The target is a DUF5133 domain-containing protein from Streptomyces.

Target sequence: MLMPNETVITDVLRSYRVQESRMLRDPSDPESRARFQDAAYTLCVLMGRRTPLEAARLAERHLAALRDREGHATTTGEDIVQEPARS

Starting binder: SAEEIRKLSLEEAIERASSSDNGKRFIRIMRRLVERIYGSKEEVDRELRSLVIAFLLFFLWIAQ

A model of the two together, with the target as the first chain:
Amino acid sequence: MLMPNETVITDVLRSYRVQESRMLRDPSDPESRARFQDAAYTLCVLMGRRTPLEAARLAERHLAALRDREGHATTTGEDIVQEPARS
Amino acid sequence: SAEEIRKLSLEEAIERASSSDNGKRFIRIMRRLVERIYGSKEEVDRELRSLVIAFLLFFLWIAQ
């Protein structure tokens, strides 16, 4: 099973989001559509999922988990913002 | 077969994946990223081989 490097996941996911935005701005441009399909396919291969939506969700979970782990490792006393004021 | 694909060298995997435009583009993208991450040719080649094999296995998997 492919175990992708976090930098690779970040770059591939970012490219997917950028190409999605470009295609949505110019949906009739065949080049923009091809670039989006290419980025989507690359993300699917990297994450081992059949659809770009599933692949993107998985990639986002991996990166979010890494962000949380880094935060917990460096800020034991600097916790998540507490609930709103009460009383 | 999946067994044959897993045994390919980097050069063999690149040649097989390069038979399609999607494979050529995938290799180009991955090589650039791996070269940014790793400092030695040996590490780059090892990681790139792993990624290209994953591409071939993925393609085989969805064709079933």
């Amino acid at each position: 099973m492919l175990m992708p490097n976090e930098t690779v996941i970040t770059d591939v996911l970012r490219s997917y989001r950028v190409q999605e935005s470009r295609m949505l701005r110019d949906p009739s441009d065949p080049e923009s559509r091809a670039r989006f399909q290419d980025a989507a396919y690359t993300l699917c291969v990297l994450m081992g999922r059949r659809t770009p939506l599933e692949a993107a969700r998985l990639a986002e979970r991996h990166l979010a988990a890494l962000r949380d782990r880094e935060g917990h490792a460096t800020t034991t006393g600097e916790d998540i913002v507490q609930e709103p004021a009460r009383s | 077969s999946a067994e044959e694909i897993r045994k390919l060298s980097l050069e063999e995997a690149i040649e097989r994946a390069s038979s399609s435009d999607n494979g050529k583009r995938f290799i180009r993208i991955m090589r650039r990223l791996v070269e940014r991450i790793y400092g030695s040719k040996e590490e780059v080649d090892r990681e790139l081989r792993s990624l290209v094999i994953a591409f071939l296995l993925f393609f085989l998997w969805i064709a079933q």

All structures and effects on binding described here were computed predictions, not measurements.

## Candidate 1: F26S+L51V

Binder F26 rested against target T42 and V45, while binder L51 grazed target L46. On a quick pass, the pair seemed to hurt predicted binding. No reliable bound arrangement emerged. Losing the aromatic ring was a plausible cause, but the two substitutions could not be separated.

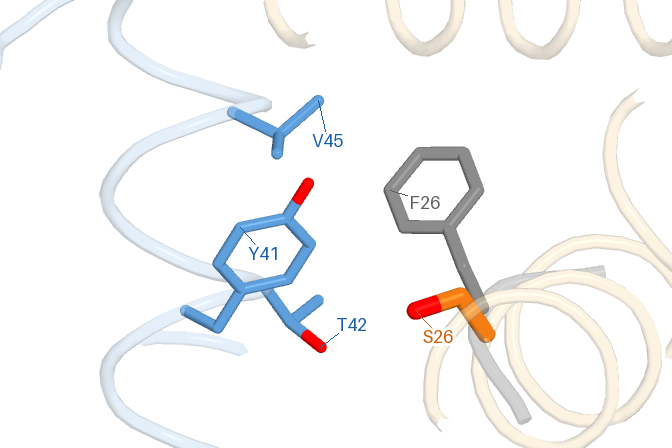
F26S overlaid on the earlier pose near target Y41, T42 and V45, with the old side chain gray, the new one orange and target residues blue. Here and below, any dashes link polar atoms that lie close in one sampled model; the text goes by what most predictions agree on, which may be fewer bonds.

## Candidate 2: F58R

Binder F58 covered target Y41, C44, V45, G48 and R49. F58R rendered the design a less potent binder in the prediction. Its placement became uncertain, perhaps because a positive charge suited neither this largely nonpolar patch nor target R49.

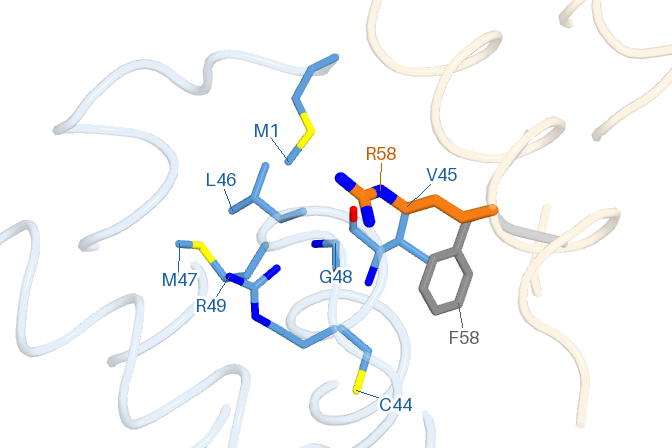
F58R overlaid on the earlier pose, near target C44, V45, G48 and R49.

## Candidate 3: I29T+L51Q

Binder I29 and L51 lightly touched target T42 and L46, respectively. As modelled, the substitutions made the binder less sticky. It had no dependable docking position. Both changes removed nonpolar surface, which may have mattered to the interface or the binder's own fold.

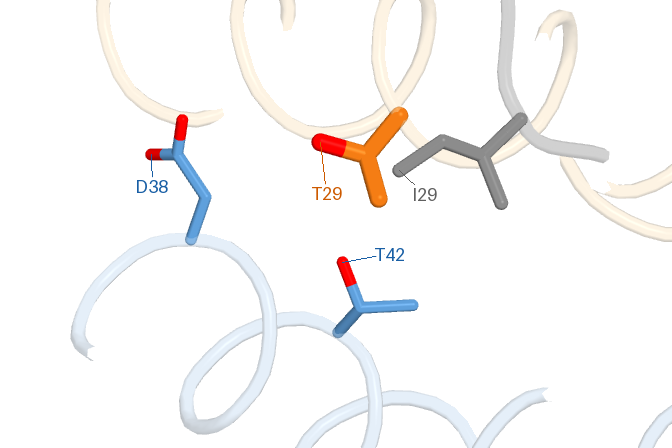
I29T beside target D38 and T42.

## Candidate 4: F58L

Leucine replaced the binder ring lying across target Y41, C44, V45, G48 and R49. For this variant, predicted binding strength shrank, and the starting sequence remained the working design. The complex was too uncertain to interpret, but hydrophobicity alone apparently could not replace the ring.

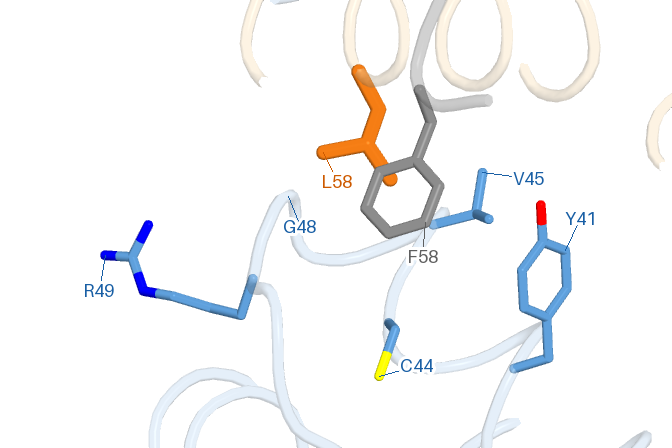
F58L with target Y41, C44, V45, G48 and R49.

## Candidate 5: N22R

N22, in the binder's third helix, sat against target Y41. The N22R variant probably bound better, according to the prediction, and became the working design. Arginine kept that contact, and binder W61 gained one with target R49. The longer side chain may have covered the tyrosine ring more effectively.

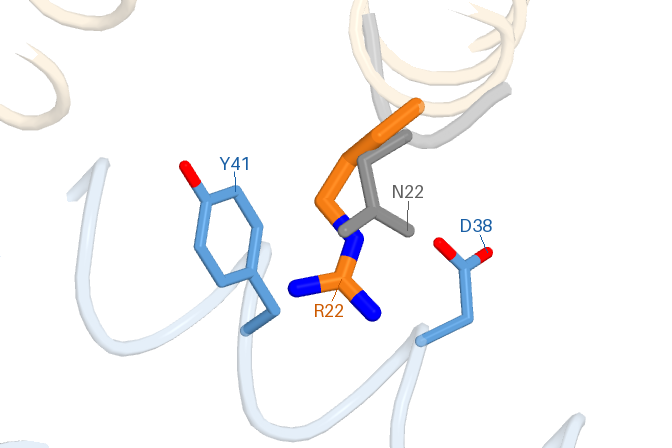
N22R beside target D38 and Y41.

## Candidate 6: S50A+F59E

In the binder's fourth helix, S50 brushed target L2 and F59 brushed target Y41. With both substitutions applied, predicted binding went up sharply, and they joined N22R in the working design.

Binder A50 made no consistent target contact, whereas E59 settled against target Y41 and binder F55 lost its contact there. That pointed toward glutamate, although alanine could also have helped by stabilizing the helix.

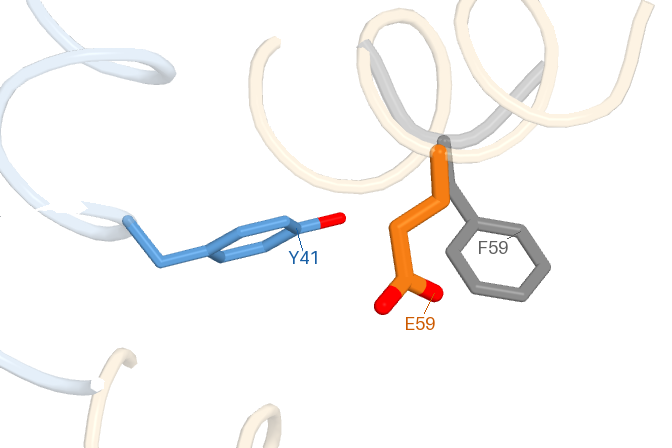
F59E next to target Y41.

## Candidate 7: I37R

Binder I37 lay against target N5 and T7. At first look, I37R seemed neutral for predicted binding and was not kept. Arginine retained target T7 and formed a salt bridge with D11, but binder M30 and L33 lost their hold on target V8. The gains and losses may have cancelled.

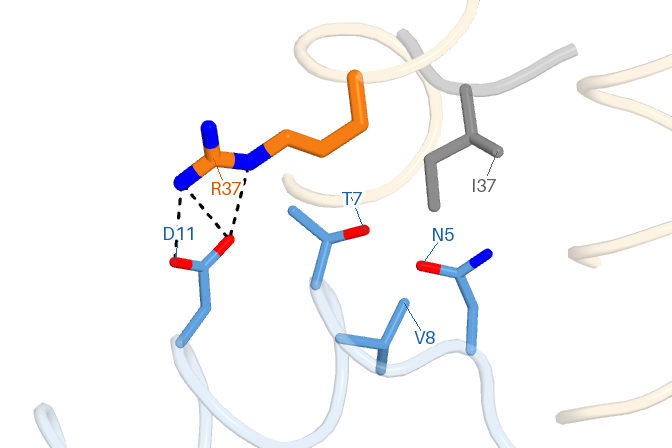
I37R among target N5, T7, V8 and D11.

## Candidate 8: F58I

In the working design, binder F58 contacted target Y41, C44 and V45. F58I rendered the binder far less potent in modelled binding. Isoleucine reached only target V45 and G48, and the binder's packing on target V8 also fell away. A side chain branching near the backbone probably could not span the ring's patch.

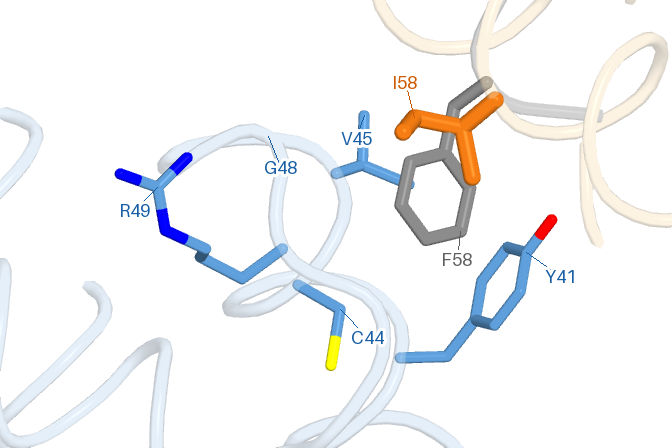
F58I with target Y41, C44, V45, G48 and R49.

## Candidate 9: F58Q

Glutamine replaced the same binder ring over target Y41, C44 and V45. The computed result was a binder about as sticky as before, so F58 stayed. Glutamine contacted target Y41 and V45 and hydrogen-bonded to the backbone of R49. That bond from an uncharged, flexible side chain may have compensated for the missing ring.

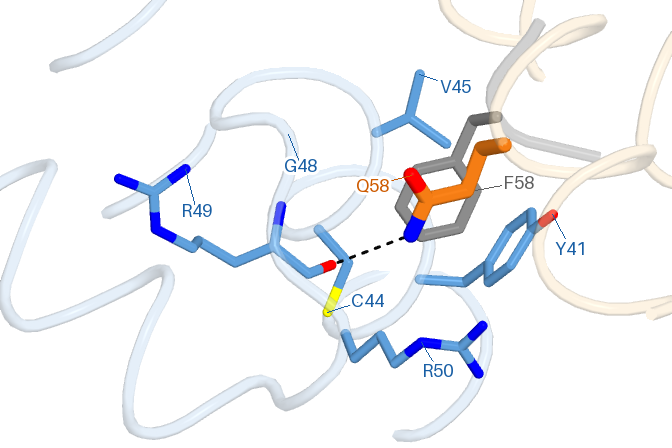
F58Q with target Y41, C44, V45 and R49.

## Candidate 10: I37N

Asparagine replaced binder I37 beside target N5 and T7. Predicted binding strength persisted, and the working design was unchanged. Binder N37 still met target T7, suggesting that this position did not require a hydrophobic residue.

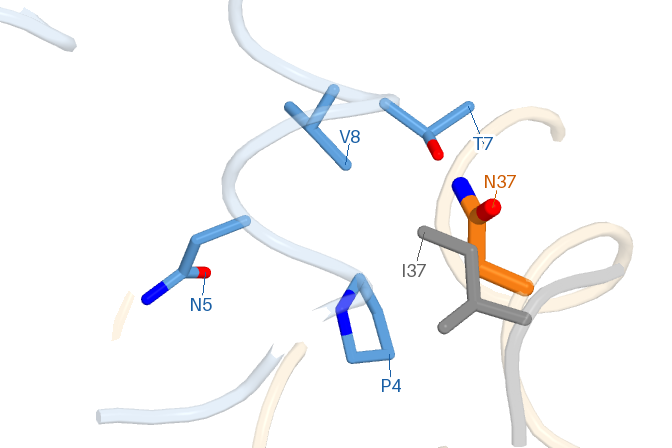
I37N near target P4, N5, T7 and V8.

## Candidate 11: M30H

Binder M30 leaned on target V8. The M30H variant probably bound much worse, going by the prediction. Histidine only skimmed target V8, V12, T42 and L46. Other candidates lost the V8 contact without penalty, so the likelier problem was a rigid, polar ring in mostly nonpolar surroundings.

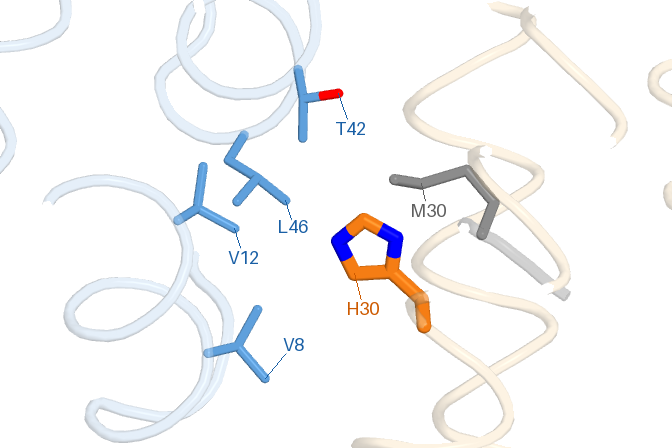
M30H among target V8, V12, T42 and L46.

## Candidate 12: F26A+L33A

Binder F26 covered target T42 and V45, and binder L33 met target V8 and D11. When both became alanine, expected binding went down. Binder A26 scarcely reached target T42, and A33 kept only target D11. Lost nonpolar packing was the likely cost, though neither substitution was isolated.

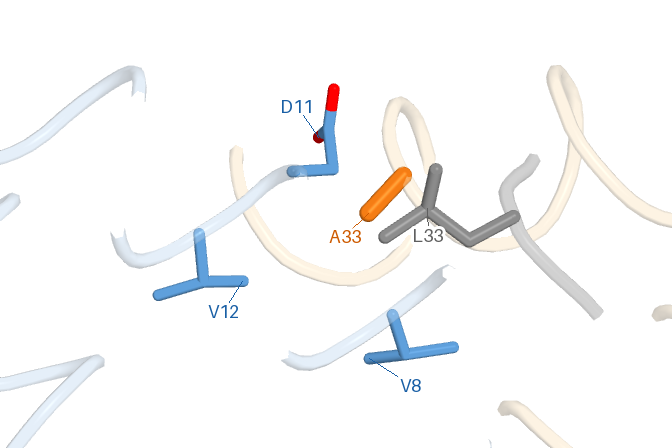
L33A near target V8, D11 and V12.

## Candidate 13: I37N+E59M

Binder I37 touched target N5 and T7, while binder E59 lay against target Y41. A quick pass predicted that the pair hurt binding badly. Asparagine kept target T7 and hydrogen-bonded to D11, but methionine hardly reached target Y41. Because I37N alone had been neutral, losing the glutamate was probably responsible.

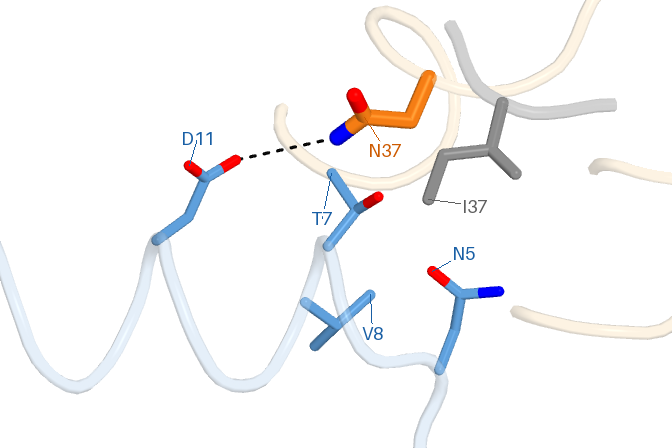
I37N with target N5, T7, V8 and D11.

## Candidate 14: F58V

Valine replaced binder F58 over target Y41, C44 and V45. This rendered the design a much less potent binder in the prediction. Valine held only target V45, and binder W61 and I62 both lost target R50. As with isoleucine, a short, branched side chain seemed to lack the reach.

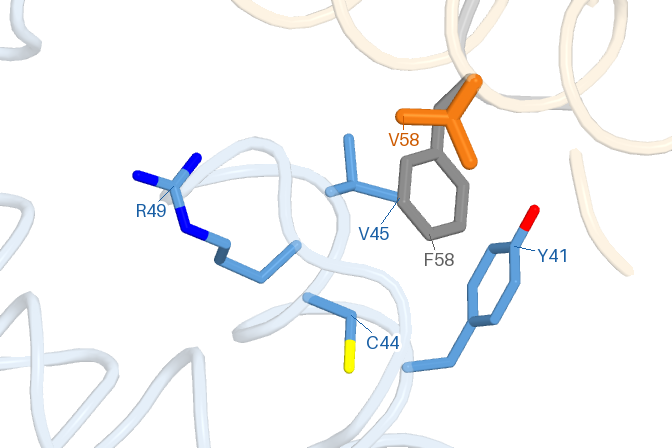
F58V with target Y41, C44, V45 and R49.

## Candidate 15: I37M+E59D

Binder I37 adjoined target N5 and T7, and binder E59 met target Y41. In the modelling, the pair left the binder less sticky. Methionine contacted target T7 and V8, while aspartate only grazed Y41. Since binder position 37 had tolerated other changes, the likelier explanation was that aspartate kept the charge but was one carbon too short.

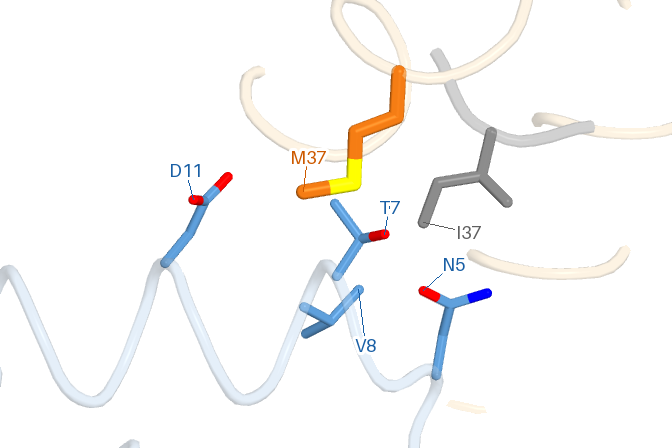
I37M near target N5, T7, V8 and D11.

## Candidate 16: I62D

Binder I62, near the end of the fourth helix, rested on target R50. For I62D, computed binding strength held steady, and isoleucine was retained. Aspartate formed a salt bridge with that arginine, perhaps gaining only enough to repay the lost packing and the cost of displacing water from the charges.

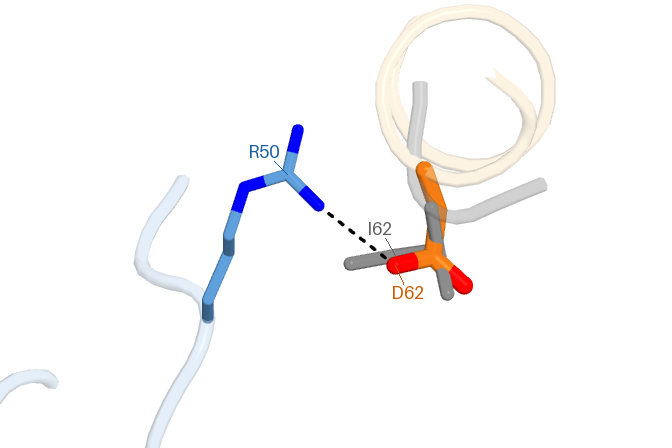
I62D beside target R50.

## Candidate 17: L51Y

Binder L51 made only glancing contact with target L46. The prediction was that L51Y probably bound better, and it entered the working design. Tyrosine pressed against both target V8 and L46, and binder Y38 gained a hydrogen bond to target N5. The larger ring likely filled space that leucine had left open.

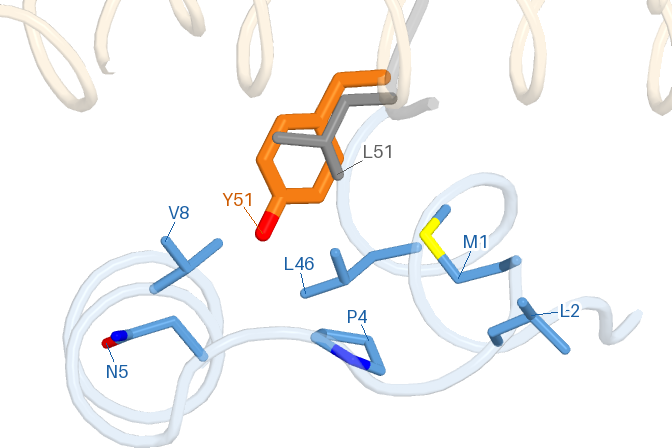
L51Y with target P4, N5, V8 and L46.

## Candidate 18: F26I

Binder F26 still lay on target T42 and V45. With F26I applied, predicted binding went down. Isoleucine contacted target Y41 and T42 but missed V45. This single substitution suggested that the ring's reach mattered, consistent with the earlier pairs containing serine or alanine here.

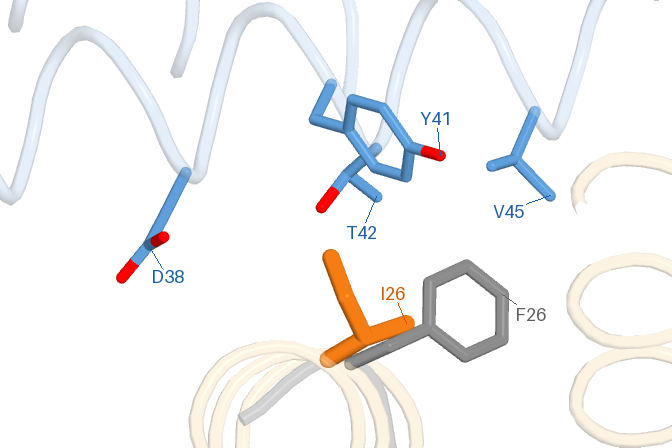
F26I near target D38, Y41, T42 and V45.

## Candidate 19: I29H

Binder I29 only just reached target D38 and T42. On a quick pass, I29H seemed neutral for modelled binding and was not adopted. Histidine hydrogen-bonded to target D11, but binder F58 lost contact with target G48 and R49, possibly offsetting the gain.

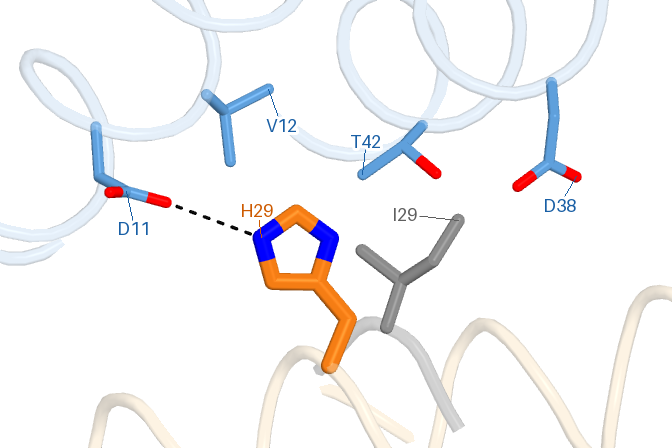
I29H among target D11, V12, D38 and T42.

## The best design and what the predictions favored

The best design was N22R+S50A+L51Y+F59E, predicted to bind far better than the start, with a confidently modelled interface.

Final sequence: SAEEIRKLSLEEAIERASSSDRGKRFIRIMRRLVERIYGSKEEVDRELRAYVIAFLLFELWIAQ

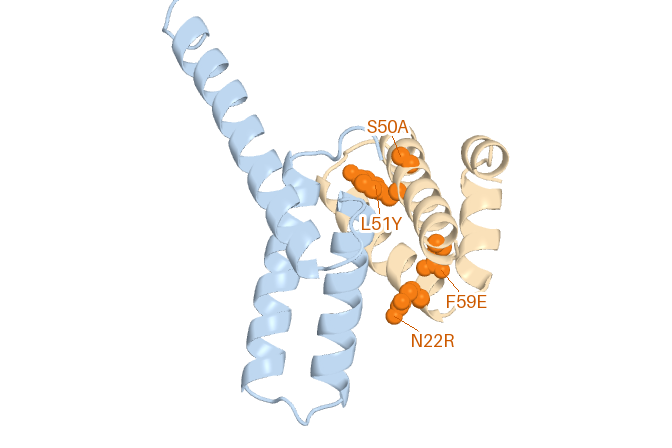
The final complex, with the target pale blue, the binder pale orange and side chains that differ from the start shown as orange spheres.

The predictions favored aromatic side chains over the target's nonpolar patches: binder F26 on target T42 and V45, binder Y51 on target V8 and L46, and binder F58 across target Y41, C44, V45 and the adjoining loop. Of the replacements for F58, only glutamine held level. Around target Y41, they favored long polar side chains, namely binder R22 and E59, the latter hydrogen-bonding to the tyrosine in the final complex. Binder L33 and F55 added packing, and binder R25 and R36 formed salt bridges with target D38 and D11, though none of these four was tested alone.

Binder positions 29, 37 and 62 each accepted a polar residue, but new hydrogen bonds or salt bridges there brought no predicted gain. The binder changes to avoid were a smaller side chain at 26, histidine in place of M30, branched aliphatic residues or arginine at 58, and probably a shorter or uncharged replacement for E59.